User: What is the target?

Advisor: It is a Rieske iron-sulfur protein from Rhodocyclales, possibly just one domain of it, and the binder is a 116-residue nanobody.

User: Here are the sequences.

Target: MEHGQKDGTASCGAMCNKTRRTALKLCAGAVVGWVTAPRNNAMADTPDSDQLQIGDRLVVADAETGAHKPLALSELTVGGKPVIAYPFDAASGTIRDGSRLNRVLLLRLDPSSLDERTRAMSADGVLAYSAVCTHQGCDLAEYNPTENVLFCFCHFSTFRPTHRGEVVSGPAPRNLPMLPLRLEGGQLVVADAFTSRPGATL

Starting nanobody: QVQLQESGGGLVQAGGSLRLSCAASGNTSGIKFMGWYRQAPGKEREFVAGIFGDTPYYADSVKGRFTISRDNAKNTVYLQMNSLKPEDTAVYYCAAKFTFERQAYWGQGTQVTVSS

The predicted pose of the binder on its target:
């Protein structure tokens, strides 16, 4: 007997919505009635401190304490358990953890298992993907090495990490966004923006 | 091809506990995911907790109150539900999934009712 539901249909609403709007605008118009000096009050929107930047480093989120620590590359074994990280601007000390859309899943695979475009965005076999499912925005954290897939538990969306996060099963309507990486001085560095917008598809 | 049998539902007062069980039978030797979903009247079915491989996962609404475990020898998963609240009232469904099959397998559901 059918259960009256389609496979994997569950509400995402309770599990997402850490998204920060990037449209916080600060009106900084200064009106000065007495001073002869010219005042340039035209101010562009300032990037949110949660805005991912090329050149960011990565820190590991500690799920129990919430404290962040620098990623040690030895924590990433080939075919091993993925690690959740956030972008970190080393110059300002800013950890960009105020938006769930900055959650990054790090996975290390044998470079020979990656297609050419995926390998070009990897660093020594380390891949970075958005950790937010493109279906309805659930957290995504599991890699299965035998099936070579990333798996979202909310509705069974399944992605192929060797091929730019290609959807291989379930309701996700688009690939999992990839975050290009490079190595600089033995450290992982964000090399470019996400390949597409992180988060649920509208 | 895979059959899932839930047990352990019932009526309990708020603050109480229940333990759900789900036994898988049939061709179980490829199941990568087993987990629990719930559906309250008038709402969509939602994820509660699941195990993929050896790693448990929880919806935020139940984290800290529910614990999922698996007995691989029995192909059985358990959901220990503590500190139950009226909003936990739902039909609880067990699900199992092979990675590349389009369809998940579902149990018939077991009712959990939490009275205030």
């Amino acid at each position: 007997m059918e259960h009256g539901q389609k496979d994997g249909t569950a509400s995402c609403g309770a599990m997402c919505n850490k998204t920060r709007r990037t449209a916080l605008k600060l009106c900084a118009g200064a009106v000065v009635g007495w001073v002869t000096a010219p005042r340039n009050n035209a101010m562009a929107d300032t990037p949110d401190s949660d805005q991912l930047q090329i050149g960011d480093r990565l820190v590991v989120a500690d799920a129990e304490t919430g404290a962040h620590k620098p990623l040690a590359l030895s924590e990433l074994t080939v075919g091993g358990k993925p690690v959740i990280a956030y972008p970190f601007d080393a110059a300002s000390g800013t950890i960009r953890d105020g938006s769930r859309l900055n959650r990054v899943l790090l996975l290390r695979l044998d470079p020979s298992s990656l297609d050419e475009r995926t390998r070009a965005m990897s660093a020594d076999g380390v891949l970075a993907y958005s950790a937010v499912c493109t279906h309805q925005g659930c957290d995504l954290a599991e890699y299965n090495p035998t099936e070579n897939v990333l798996f979202c538990f909310c509705h069974f969306s399944t992605f192929r990490p060797t091929h730019r996060g290609e959807v291989v099963s379930g309701p996700a309507p688009r690939n999992l966004p990839m975050l290009p990486l490079r190595l600089e001085g033995g450290q992982l560095v964000v090399a470019d923006a996400f390949t597409s917008r992180p988060g649920a598809t509208l | 091809q895979v059959q899932l049998q839930e047990s352990g539902g019932g009526l309990v007062q708020a603050g109480g506990s229940l333990r759900l069980s789900c036994a898988a039978s049939g061709n179980t030797s490829g199941i990568k995911f087993m987990g629990w979903y719930r559906q309250a009247p008038g709402k969509e079915r939602e994820f509660v907790a699941g195990i993929f491989g050896d790693t448990p996962y929880y919806a935020d609404s139940v984290k800290g109150r529910f614990t999922i475990s698996r007995d691989n020898a029995k192909n059985t998963v358990y959901l220990q539900m503590n500190s139950l609240k009226p909003e936990d009232t739902a039909v609880y469904y067990c699900a199992a999934k092979f990675t590349f099959e389009r369809q998940a397998y579902w149990g018939q559901g077991t009712q959990v009712t939490v009275s205030s």

What is the site like?

Advisor: The target presents an aromatic patch of Phe151, Phe153 and Phe156, a polar stretch including Glu142, Asn144 and Glu147, and a segment from Val168 to Pro173. Numbering is sequential along each chain rather than by an antibody scheme. All structures and changes in binding here are computed, not measured.

User: Each variant is compared with the baseline, the best design so far. What do the nanobody edits F52I and F100G do?

Advisor: Predicted binding is far weaker. Originally, Phe52 in CDR2 rests against the target's Asn144 and Phe151, and Phe100 in CDR3 against its Val168. The variant cannot be placed reliably, so neither edit can be singled out.

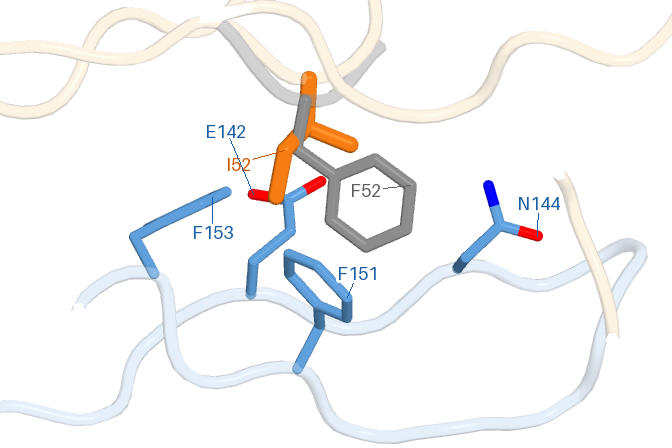
F52I overlaid on the earlier pose near target Asn144 and Phe151, with the old side chain gray, the new one orange and target residues blue. Throughout, dashed lines are the polar contacts of just the one model drawn; some don't hold up in repeat predictions, and the text doesn't count them.

User: And Y57L with A104G?

Advisor: This variant scores far below the baseline. Tyr57 in CDR2 lies against the target's Glu142 and Phe153, and Ala104 in CDR3 against its Phe156. Both edits remove nonpolar surface, which may matter, but the new pose is uncertain.

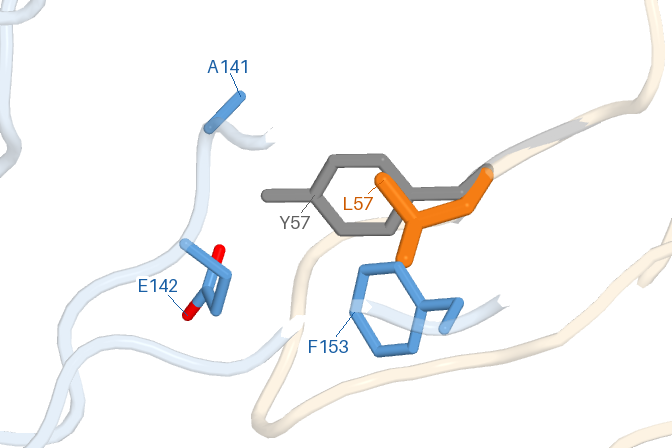
Y57L overlaid on the earlier pose, beside target Glu142 and Phe153.

User: What about F52T with A104K?

Advisor: Predicted binding is greatly reduced, and again no dependable pose emerges. Polar threonine replaces the ring beside the target's Phe151, and charged lysine replaces the methyl group beside its Phe156. Either could suit aromatic neighbours poorly.

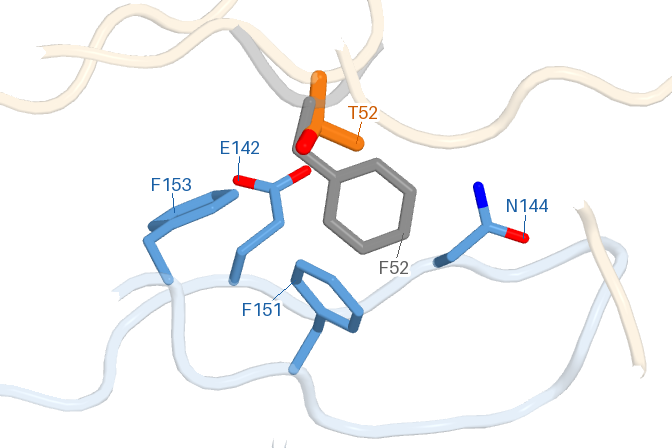
F52T overlaid on the earlier pose, near target Asn144 and Phe151.

User: How does F52I fare with K97Q?

Advisor: The variant is predicted to bind more tightly and becomes the baseline. The pose shifts: Ile52 keeps the target's Asn144 and Phe151 and adds Glu147, while Gln97 in CDR3 meets Phe156 as lysine did, but uncharged. The binder's Glu101 gains a backbone-to-backbone hydrogen bond with target Gly170, which its Arg102 also contacts. Evidently the effect of F52I depends on its partner edit.

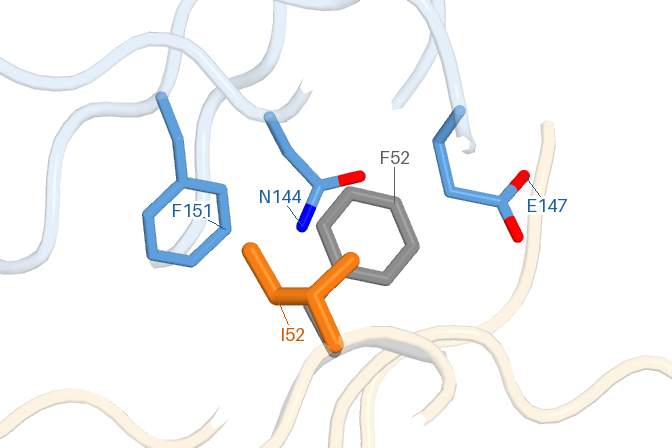
F52I with target Asn144, Glu147 and Phe151, the old binder overlaid on the new pose.

User: What happens with I52L and R102T?

Advisor: Predicted binding is essentially unchanged, so the baseline stays. Leu52 keeps isoleucine's contacts and makes a backbone hydrogen bond to the target's Asn144. Thr102 in CDR3 meets its Gly170 and Pro171 as arginine does, suggesting that these contacts need no positive charge.

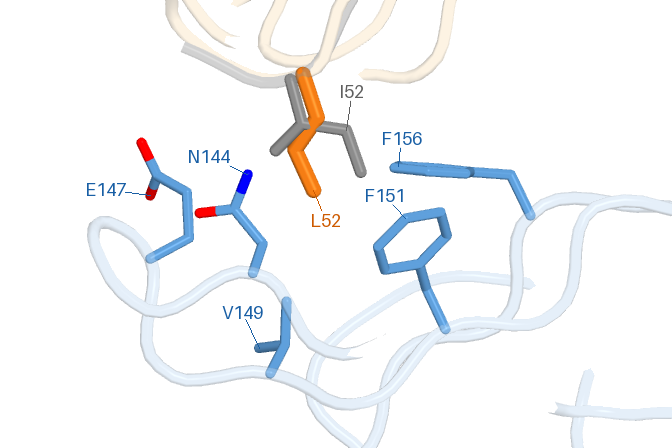
I52L among target Asn144, Glu147 and Phe151.

User: And K32R with Y57F?

Advisor: The pair scores far below the baseline. There, Lys32 in CDR1 forms a salt bridge with the target's Glu147, and Tyr57 hydrogen-bonds to its Asn144. Phenylalanine lacks tyrosine's hydroxyl, and arginine reshapes the charged tip. Either might be costly, but the variant's placement is too uncertain to tell.

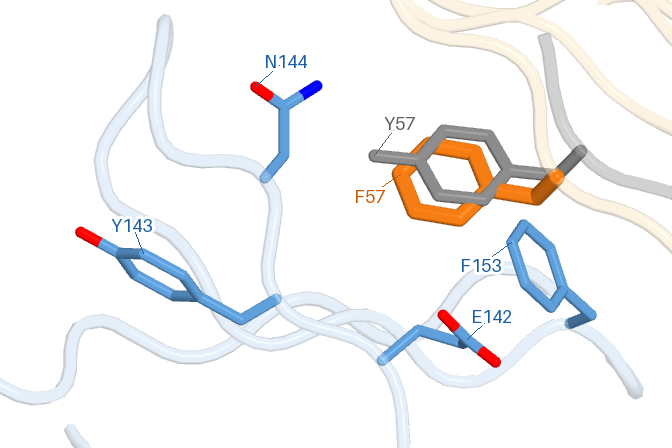
Y57F beside target Glu142, Asn144 and Phe153.

User: What do Q97L and F98D do in CDR3?

Advisor: Predicted binding is much weaker. The pose moves, and Leu97 meets the target's Phe151 instead of Phe156. Phe98 only grazes target Ser169, and Asp98 has no lasting contact. The binder's Arg102 moves from Gly170 to Val168 and Ser169, Glu101 loses its bond to Gly170, and Ile52 leaves Glu147. Displacing CDR3 plausibly contributes to the drop.

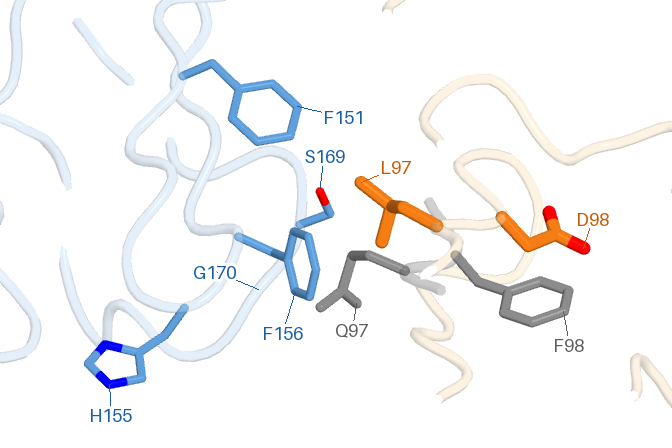
Q97L and F98D near target Phe151, Phe156 and Ser169.

User: How about F33K with F98I?

Advisor: This variant is predicted to bind more weakly. Phe33 in CDR1 touches all three rings of the target's aromatic patch. Lys33 keeps only Phe156, while hydrogen-bonding to that residue's backbone and to Thr158 and Ser169. Those bonds may not repay the cost of partly burying a charge. Ile98, like phenylalanine, just brushes Ser169.

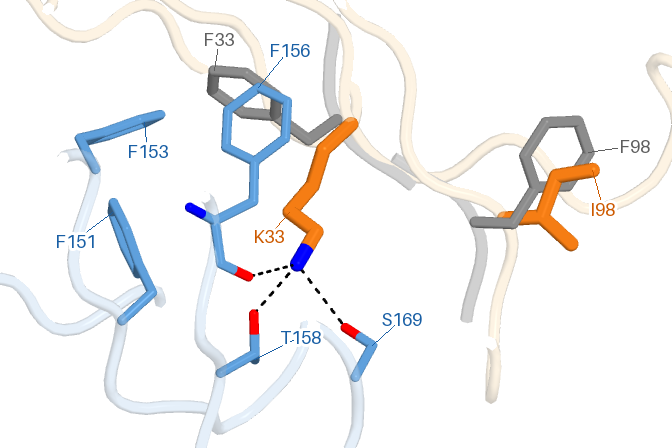
F33K and F98I with target Phe151, Phe153, Phe156, Thr158 and Ser169.

User: And F33M with D54G?

Advisor: Predicted binding is improved, and both edits carry forward. Met33 trades the three rings for the target's Thr158, and Ile52 gains a backbone hydrogen bond to Asn144. Position 54 in CDR2 has no consistent contact before or after. Flexible, uncharged methionine or the glycine may help the loops settle, but the credit cannot be divided.

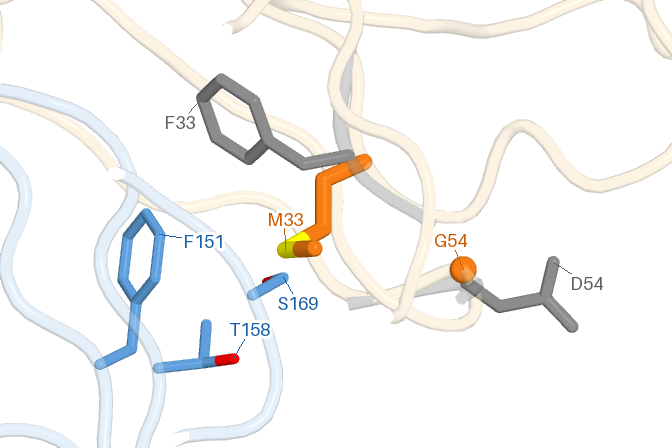
F33M and D54G with target Phe151, Thr158 and Ser169, the old binder overlaid on the new pose.

User: What comes of I52F with F100Y?

Advisor: It scores below the baseline. Phe52 keeps isoleucine's contacts and adds the target's Val149 and Thr158, and the binder's Lys32 gains a salt bridge with Glu147. Tyr100 still touches target Val168 but loses the backbone-to-backbone hydrogen bond Phe100 makes with it. That loss may outweigh the additions.

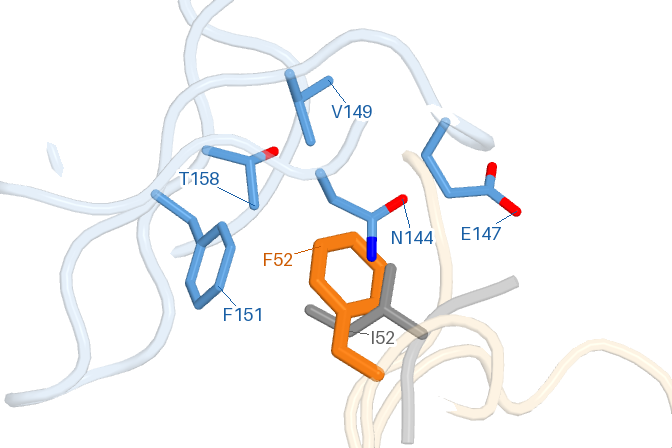
I52F amid target Asn144, Glu147, Val149, Phe151 and Thr158.

User: And G53V with F100W?

Advisor: Predicted binding is sharply reduced. Trp100 preserves both the contact and the backbone bond with the target's Val168. In CDR2, Gly53 skims target Thr146 and Glu147, whereas Val53 presses against them and Ile52 loses Glu147. Crowding there is a possible cause, though tryptophan's bulk cannot be excluded.

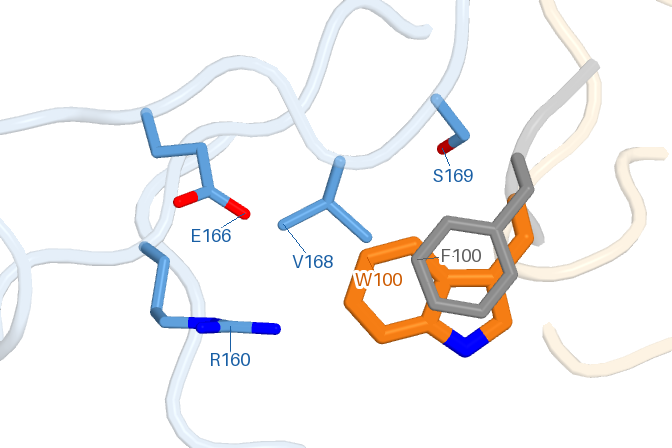
F100W beside target Val168 and Ser169.

User: What about F98A with F100G?

Advisor: Predicted binding is stronger, making this the baseline. Ala98 grazes the target's Ser169 as before, and Gly100 gives up the ring's contact with Val168 but keeps the backbone bond. The contacts alone don't explain the gain. F100G accompanied a large drop earlier, before this bond appeared, so context seems to matter.

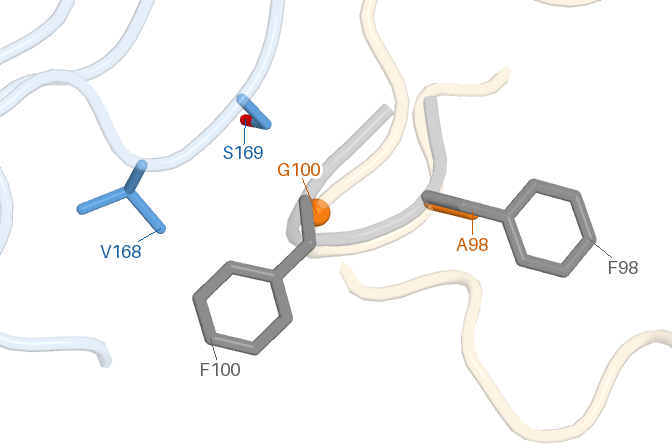
F100G and F98A alongside target Val168 and Ser169.

User: How do G53Y and R102W fare?

Advisor: The variant is predicted to bind far more weakly. Arg102 hydrogen-bonds to the backbone of target Pro171, whereas Trp102 hardly reaches Gly170 or Pro171. Tyr53 settles against the target's Asn144, Glu147 and Val149, apparently displacing its neighbours. The binder's Lys32 loses contact with Glu147, Met33 with Thr158, and Ile52 with Asn144, although Ile52 gains Phe156.

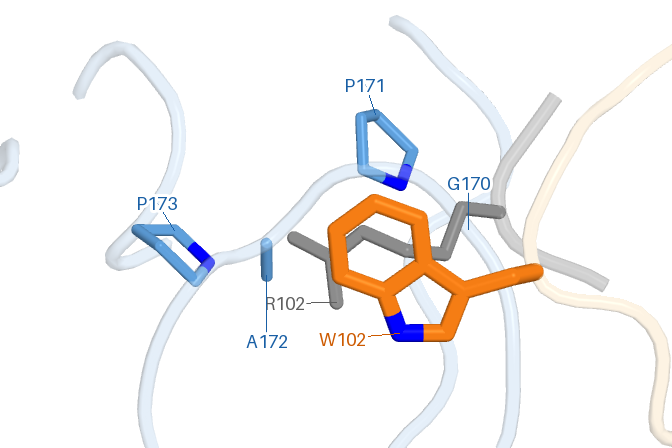
R102W near target Gly170 and Pro171.

User: And T55M with R102K?

Advisor: It scores about level with the baseline, which is retained. In CDR2, Thr55 lightly touches the target's Asn144, while Met55 rests on its Pro145. Lys102 loses arginine's bond to target Pro171. These changes may be minor or may cancel.

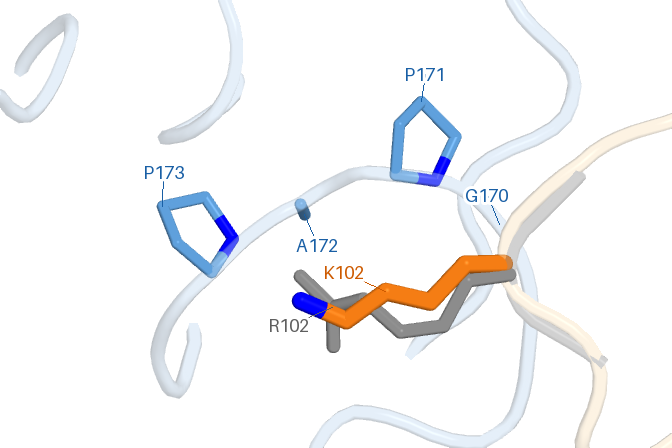
R102K near target Gly170 and Pro171.

User: What do I52T and G53D do?

Advisor: Predicted binding is far weaker. Thr52 loses the target's Phe151 and the bond to Asn144, and scarcely meets Asn144 or Glu147. Asp53 touches target Thr146 and brings a negative charge near Glu147, probably causing repulsion. The binder's Lys32 loses Glu147, and Met33 moves from Thr158 to Phe151.

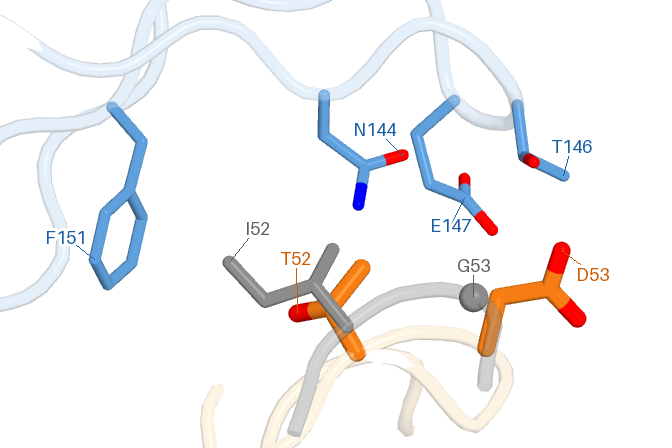
I52T and G53D beside target Asn144, Thr146, Glu147 and Phe151.

User: Which design is best overall?

Advisor: The one carrying F33M, F52I, D54G, K97Q, F98A and F100G. It is predicted to bind far more tightly than the start, with a confidently modelled interface.

Final nanobody: QVQLQESGGGLVQAGGSLRLSCAASGNTSGIKMMGWYRQAPGKEREFVAGIIGGTPYYADSVKGRFTISRDNAKNTVYLQMNSLKPEDTAVYYCAAQATGERQAYWGQGTQVTVSS

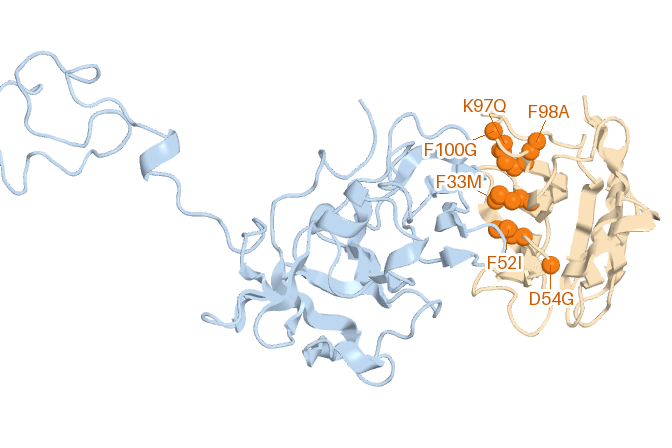
The final complex, with the target pale blue, the binder pale orange and side chains that differ from the start as orange spheres.

User: What does this target want from a binder?

Advisor: The predictions favor largely hydrophobic cover for its aromatic patch. The binder's framework Tyr37 and Phe47, never edited, meet Phe153, and Tyr37 also bonds to that residue's backbone. Uncharged Met33 and Gln97 border Phe156. Position 52 suits isoleucine or leucine against the target's Phe151 and Asn144. Tyr57 spans the patch and the polar stretch, bonding to Asn144, while Lys32 lies against Glu147.

In CDR3, the predictions favor backbone hydrogen bonds from Gly100 and Glu101 to the target's Val168 and Gly170. In that arrangement, positions 98 and 100 can be small, and 102 appears to tolerate arginine, lysine or threonine.

They argue against replacing the binder's Gly53, especially with an acid near target Glu147, and against altering Tyr57 or Ala104, or placing threonine at 52 or lysine at 33. Since every edit came paired, these preferences are inferences.